# Fitting a minibinder to a HIT domain protein

How can a small helical protein grip a surface where greasy side chains lie among charges and exposed backbone? It must cover the nonpolar patches while giving partners to the polar groups it takes out of water. That is the problem posed by this site on a HIT domain-containing protein from Stentor coeruleus.

Target sequence: MSESNSPHIPKDGEDSIFDKIVKREIPSTVVYEDDLVMAFRDIAPKAPVHILLIPKNRDGLTRMSVAEEKHKAIFGHMLWASSEIARREGLAEGWRLVINDGPNGGQVVYHLHMHILGGEKLGDFNKL

Starting binder, 68 residues: QTLAELRERVRRLAREAIRYLRERGQPEARTVEELLRKLEAAENDNQILEVRWRVAFQYPEMKKKLEQ

A model of the two together, with the target as the first chain:
Amino acid sequence: MSESNSPHIPKDGEDSIFDKIVKREIPSTVVYEDDLVMAFRDIAPKAPVHILLIPKNRDGLTRMSVAEEKHKAIFGHMLWASSEIARREGLAEGWRLVINDGPNGGQVVYHLHMHILGGEKLGDFNKL
Amino acid sequence: QTLAELRERVRRLAREAIRYLRERGQPEARTVEELLRKLEAAENDNQILEVRWRVAFQYPEMKKKLEQ
């Protein structure tokens, strides 16, 4: 209505759709989960493999730009987990890890997530 | 995209899903009708995206037709 291009940013204590997926209130196809992260298939995949990897505790991480020093550990874990997920998905020929930040980055859901894309030869960045 | 444009795209998806399910006698059409009402009441894109996710997840054949 009044904010045509302003995405909704969940407040502290307000669930994003990904928080609801973690709580199993919204269904998903889970491909990896541990104590810190959850990964599930994108509902509208852009590649044969398109997985979203999220922290289970959002900890204020609505987007990458709000990251603080305390978040270093979860980012390290997410980078490791992305590699393990890619291996399990058979992406030995290569894959791409993407974080969209903010409107210019194409971010739609404001819960920090990494896209794991693969299963085919991916296009150049100017074709994204 | 504007909130109105996102709502309209999701409305189209939901209506297509309802038509698909009704043609096949599937009772889940009523679930999508409830989601369509929730869509019309949505006040922000996060609420609209929740509806989109729920519609698309229930109908795998429709996932291929989704627009982001």
């Amino acid at each position: 209505m009044s904010e045509s291009n302003s995405p909704h940013i969940p407040k502290d204590g307000e669930d994003s759709i990904f928080d609801k997926i973690v709580k199993r209130e919204i269904p998903s196809t889970v491909v990896y989960e541990d104590d810190l992260v959850m990964a599930f298939r994108d509902i509208a995949p852009k590649a044969p493999v398109h997985i979203l990897l999220i922290p289970k505790n959002r900890d204020g991480l609505t987007r990458m730009s709000v990251a603080e020093e305390k978040h270093k550990a979860i980012f390290g874990h997410m980078l490791w987990a992305s590699s393990e997920i890619a291996r399990r998905e058979g992406l030995a020929e290569g894959w791409r890890l993407v974080i969209n930040d903010g409107p210019n980055g194409g971010q739609v859901v404001y819960h920090l997530h990494m896209h794991i894309l693969g299963g085919e030869k991916l296009g150049d960045f100017n074709k994204l | 995209q504007t909130l109105a444009e996102l709502r309209e795209r999701v409305r189209r998806l939901a209506r297509e899903a309802i038509r698909y399910l009704r043609e096949r006698g599937q009772p889940e059409a009523r679930t999508v009708e409830e989601l369509l009402r929730k869509l019309e009441a949505a006040e922000n894109d996060n609420q609209i995206l929740e509806v989109r996710w729920r519609v698309a997840f229930q109908y795998p054949e429709m996932k291929k037709k989704l627009e982001q």

All structures and binding effects here are computed, and none was measured in an experiment. The binder meets the target mainly through its third helix. Each mutant carries one swap and is compared with the parent sequence, the best design up to that point.

## Phe57Lys

Does Phe57Lys sacrifice predicted binding strength?

Result: Yes, a great deal. The binder's Phe57, in helix 3, rests against target loop residues Pro27 and Ser28. Lysine still reaches Pro27 and hydrogen-bonds to Thr29, but loses Ser28. The new bond apparently cannot make up for the ring's broad face.

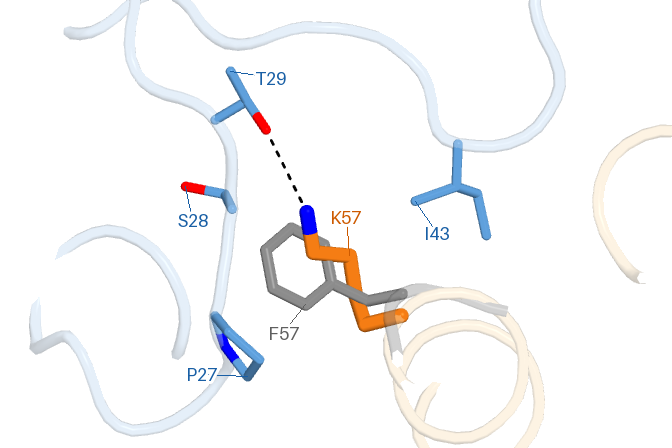
Phe57Lys near target Pro27, Ser28, Thr29 and Ile43, with the old side chain gray, the new one orange and target residues blue. Dashes in these pictures mark polar contacts in a single prediction; some don't hold up in repeat predictions, and the text doesn't count them.

## Trp53Leu

Does Trp53Leu leave the binder's computed affinity intact?

Result: No, it drops steeply. Trp53, in helix 3, nestles among the target's Ile21, Ile26, Phe40, Ile43 and Leu52 and hydrogen-bonds to the Pro27 backbone. With leucine, no reliable bound arrangement emerges. The smaller side chain cannot donate that bond and probably underfills the pocket.

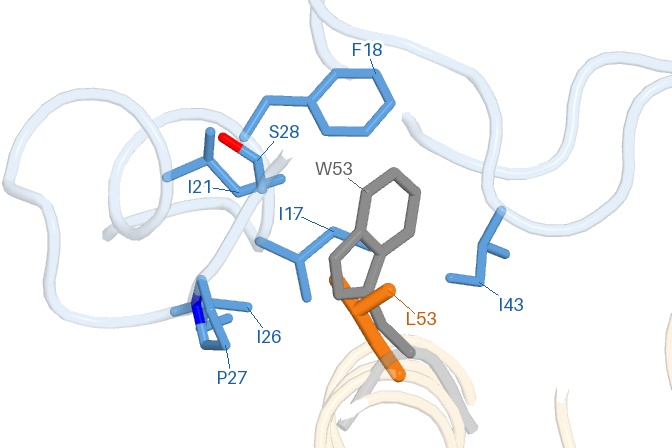
Trp53Leu with target Phe18, Ile21, Ile26, Pro27 and Ile43.

## Glu50Trp

Does Glu50Trp leave modelled binding intact?

Result: No, it impairs binding severely. Glu50, a turn before Trp53, lies against target Ile17 and Ile26 and forms a salt bridge with Lys20. The mutant's placement is uncertain, so either lost charge or added bulk could be responsible.

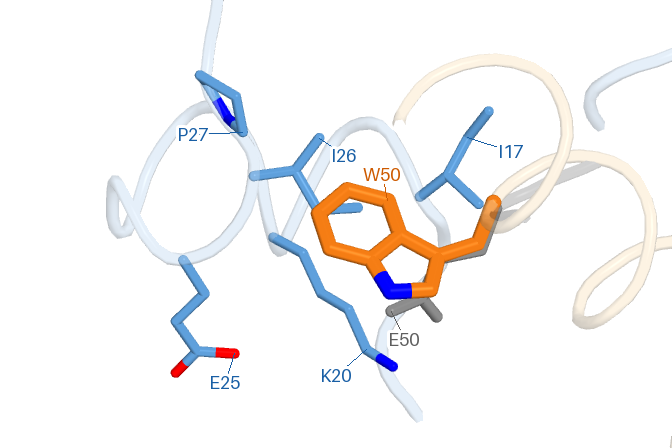
Glu50Trp laid onto the parent's pose, with target Ile17, Lys20 and Ile26.

## Lys63Arg

If you try Lys63Arg, what predicted outcome would you anticipate?

Result: Essentially no change. Lys63, late in helix 3, leans on target Ile43. Arginine only grazes it, while binder Leu3 picks up a contact with target Glu3. Either long, positive side chain seems acceptable, and the parent stays.

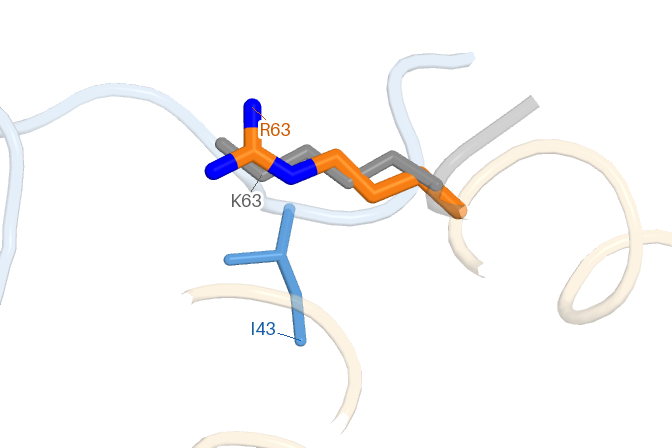
Lys63Arg beside target Ile43.

## Glu50Tyr

Does Glu50Tyr sacrifice computed binding strength?

Result: Yes, strength is lost. Tyrosine touches target Lys20 and Ile26, but the salt bridge and the Ile17 contact disappear. Binder Trp53 also loses target Leu52, and binder Arg54 loses its hydrogen bond to the Glu25 backbone. A neutral ring seems both to forfeit the charge pair and to unsettle its neighbors.

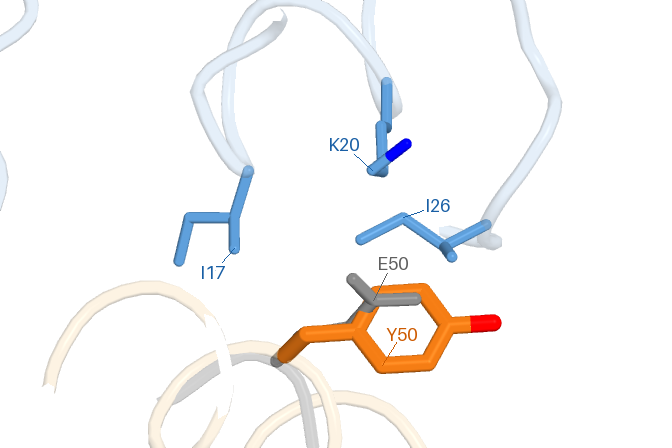
Glu50Tyr with target Ile17, Lys20 and Ile26.

## Asn46Phe

Does Asn46Phe leave predicted affinity intact?

Result: No, it falls sharply. Asn46, near the start of helix 3, sits against target His8. Phenylalanine keeps that contact and adds Ser16 and Ile17, so the contacts alone do not explain the loss. The ring may crowd this spot.

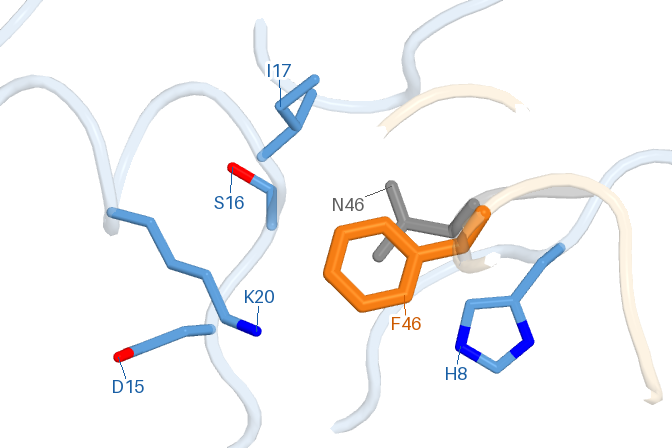
Asn46Phe with target His8, Ser16 and Ile17.

## Leu3Met

Does Leu3Met leave computed binding intact?

Result: Yes, essentially untouched. Leu3, in helix 1, makes a backbone-to-backbone hydrogen bond with target Ser4, which methionine merely brushes. That bond appears to matter little, and the swap is not kept.

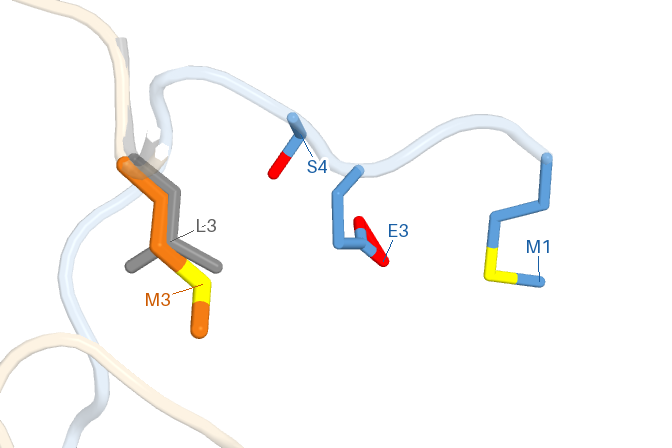
Leu3Met near target Met1, Glu3 and Ser4.

## Asn46Arg

What would you expect Asn46Arg to do to modelled binding?

Result: A decline. Arginine retains target His8 and forms a salt bridge with Glu14, but brings its positive charge close to Lys20. Elsewhere, binder Gln1 gains a hydrogen bond to target Asn5 and Trp53 reaches Phe18, while binder Asn44 loses His8. Repulsion and bulk plausibly outweigh the gains.

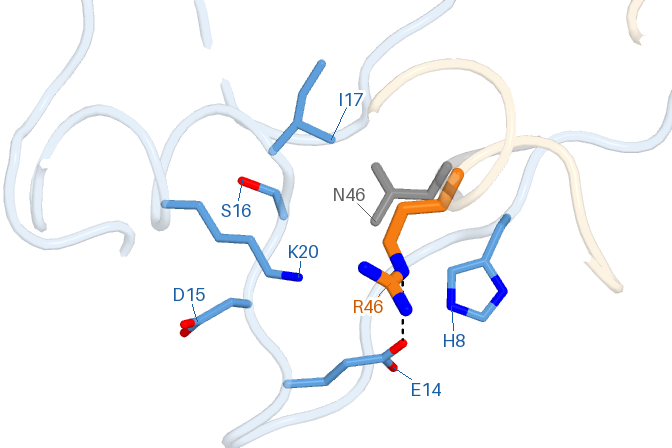
Asn46Arg with target His8, Glu14 and Lys20.

## Arg54Tyr

Does Arg54Tyr sacrifice predicted binding strength?

Result: No, strength is preserved. Arg54, in helix 3, hydrogen-bonds to the target's Glu25 backbone and lies along Ile26, whereas tyrosine settles against Pro27. Binder Trp53 gains Ile17, and binder Leu49 loses Val108. The changes seem to balance, and the parent stays.

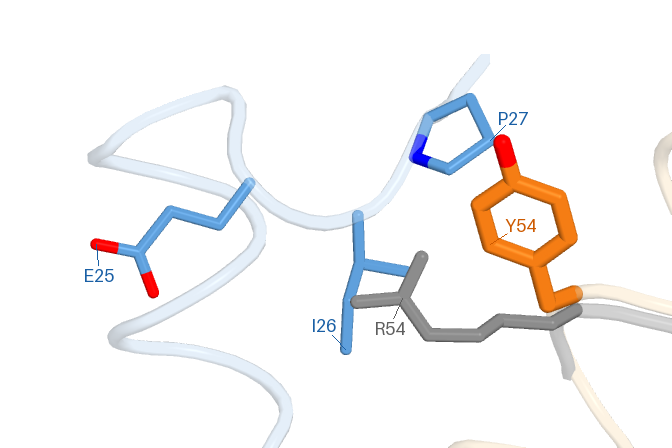
Arg54Tyr with target Glu25, Ile26 and Pro27.

## Leu49His

Does Leu49His leave modelled affinity intact?

Result: Yes, it is about the same. Both residues reach target Val108 from helix 3, suggesting that this contact tolerates some polarity. Binder Leu3 loses its bond to Ser4 without evident cost. The swap is not kept.

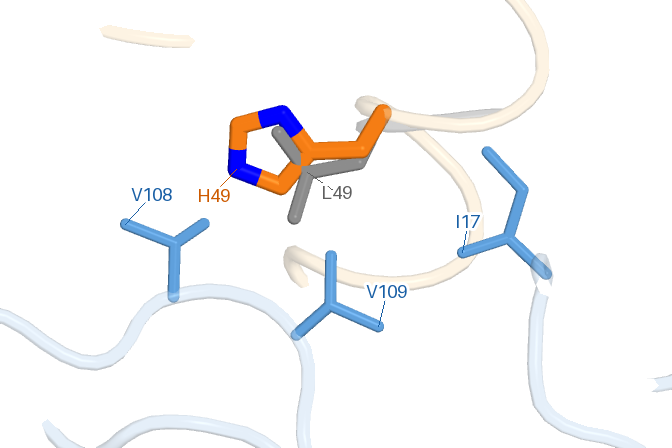
Leu49His with target Ile17, Val108 and Val109.

## Asn46Ser

Does Asn46Ser leave predicted binding intact?

Result: Yes, and it improves it. Serine touches target His8 just as asparagine does, and binder Leu3 loses its bond to Ser4, so no new contact explains the gain. Since phenylalanine and arginine both fare worse, a small side chain probably fits best. Asn46Ser joins the parent sequence.

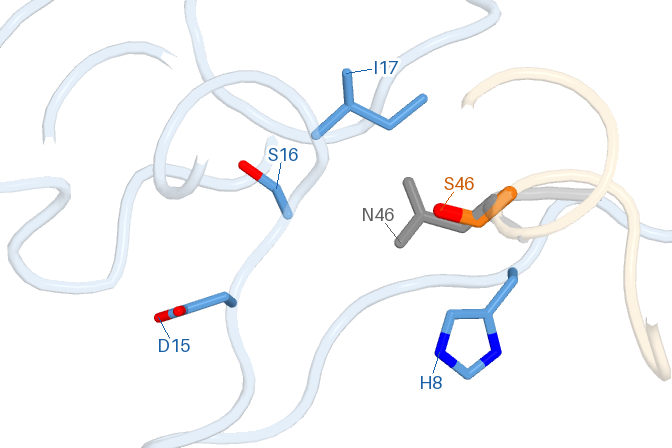
Asn46Ser with target His8, Asp15, Ser16 and Ile17.

## Glu67Lys

If you try Glu67Lys, what computed outcome would you anticipate?

Result: Essentially no change. Glu67, at the end of helix 3, has no lasting contact with the target, while lysine reaches target Pro45. This peripheral touch seems to add little despite the charge reversal, and the parent stays.

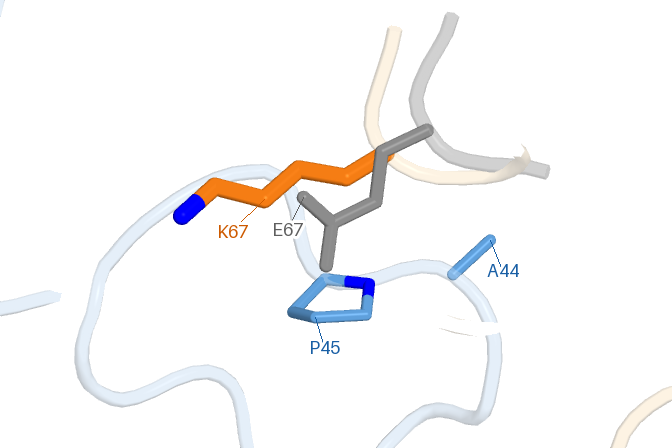
Glu67Lys near target Ala44 and Pro45.

## Pro60Arg

Does Pro60Arg sacrifice modelled binding strength?

Result: No, strength improves greatly. Pro60, in helix 3, makes no consistent target contact. Arginine hydrogen-bonds to the backbone of target Asp42 and lies against Ile43. Its length likely lets it pair a polar tip with the backbone while its carbon chain covers a greasy neighbor. Removing proline may also steady the helix. The parent sequence now carries Asn46Ser + Pro60Arg.

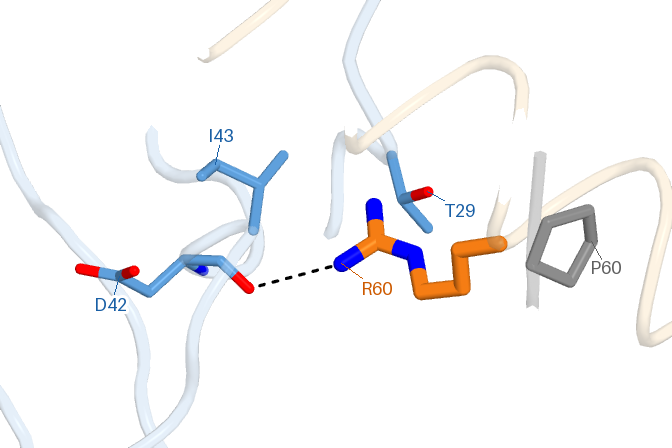
Pro60Arg with target Thr29, Asp42 and Ile43.

## Phe57Val

Does Phe57Val leave computed affinity intact?

Result: No, affinity drops. In the current parent, Phe57 spans target Pro27, Ser28 and Ile43. Valine keeps only Pro27 and, though nonpolar, is probably too short to bridge the two loops.

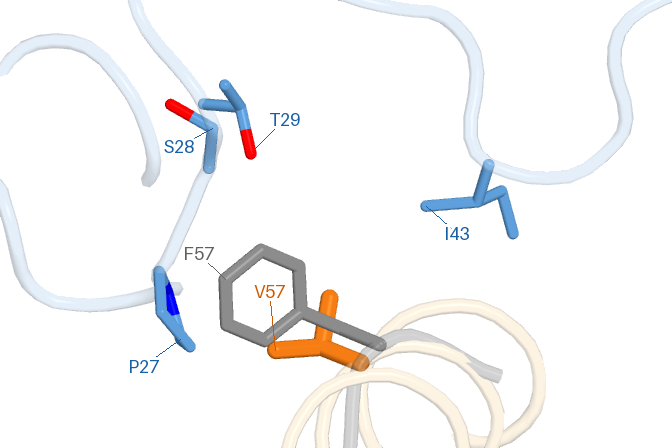
Phe57Val with target Pro27, Ser28 and Ile43.

## Glu50Asn

Does Glu50Asn leave modelled binding intact?

Result: No, it impairs binding badly. Glutamate touches target Ile26 and pairs with Lys20. The shorter, neutral asparagine only skims these and Ile17, although binder Thr2 gains a contact with target Asn5. Small and large replacements both lose, which points to the negative charge and its reach.

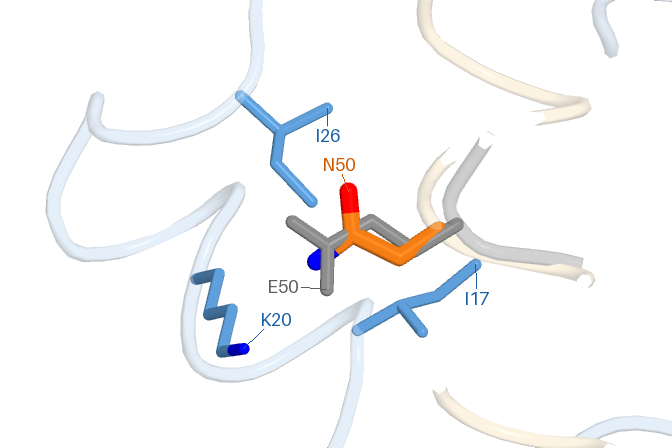
Glu50Asn with target Ile17, Lys20 and Ile26.

## Phe57Tyr

What would you expect Phe57Tyr to do to predicted binding?

Result: Essentially nothing. Tyrosine preserves the contacts with target Pro27, Ser28 and Ile43. The shared ring appears to do the work, with no evident benefit from the hydroxyl, so the parent keeps phenylalanine.

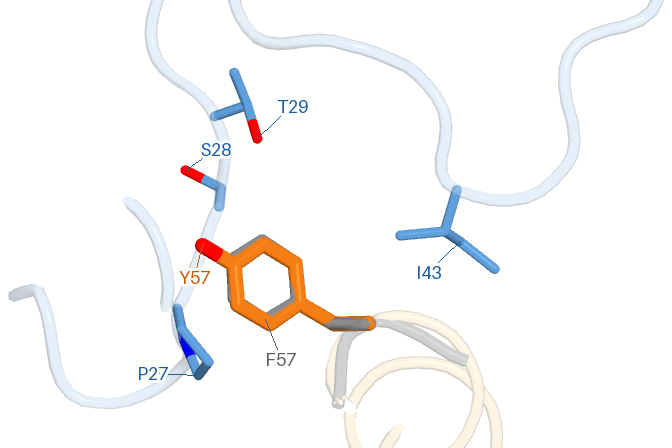
Phe57Tyr with target Pro27, Ser28 and Ile43.

## Phe57Ser

Does Phe57Ser sacrifice computed binding strength?

Result: Yes, binding weakens. Serine loses target Ser28 and scarcely reaches Pro27 or Ile43, presumably leaving uncovered the surface that the ring shields.

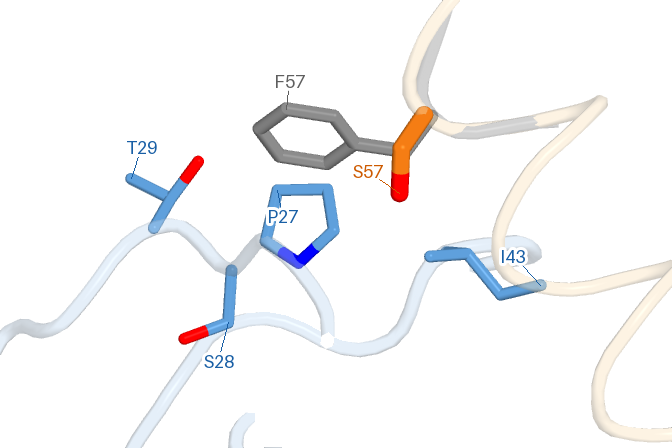
Phe57Ser with target Pro27, Ser28 and Ile43.

## Phe57Leu

Does Phe57Leu leave predicted affinity intact?

Result: No, it drops a long way. Leucine holds target Pro27 and Ile43 but misses Ser28. Only the aromatic residues tried here keep that contact, suggesting that a flat ring matters more than greasiness alone. The contacts do not explain why leucine fares worse than valine or serine.

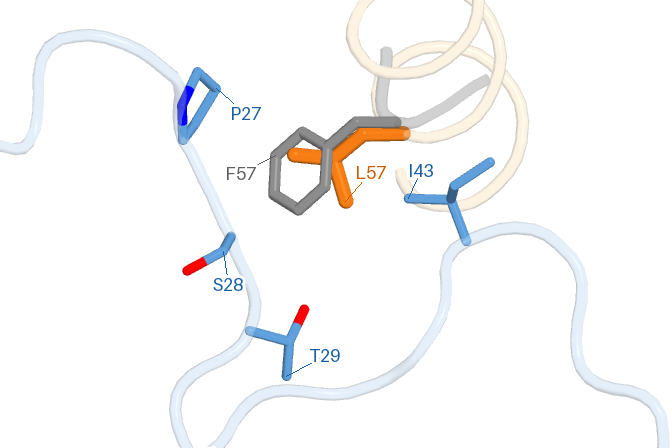
Phe57Leu with target Pro27, Ser28 and Ile43.

## What this target wants

The best design is Asn46Ser + Pro60Arg, with a confidently modelled interface and predicted binding far better than the starting binder's.

Final sequence: QTLAELRERVRRLAREAIRYLRERGQPEARTVEELLRKLEAAENDSQILEVRWRVAFQYREMKKKLEQ

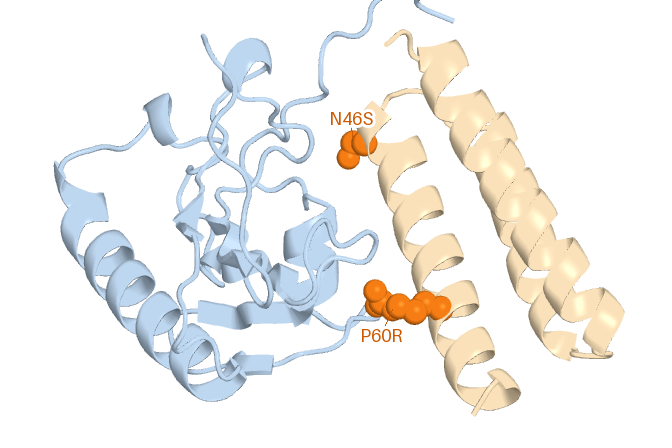
The final complex, with the target pale blue, the binder pale orange and the changed side chains, Ser46 and Arg60, as orange spheres.

The predictions favor an interface carried by helix 3. At its center they favor tryptophan at binder position 53, filling the target's nonpolar pocket and bonding to the Pro27 backbone. Around it they favor glutamate at 50 to pair with target Lys20, phenylalanine or tyrosine at 57 to span Pro27, Ser28 and Ile43, and arginine at 60 to reach the Asp42 backbone. Beside target His8, they prefer a small serine at 46.

Binder positions 3, 49, 54, 63 and 67 each tolerate the one swap tried. The changes to avoid, by these predictions, are shrinking Trp53, neutralizing Glu50, removing the ring at 57, and placing bulk or positive charge at 46, even when doing so adds contacts.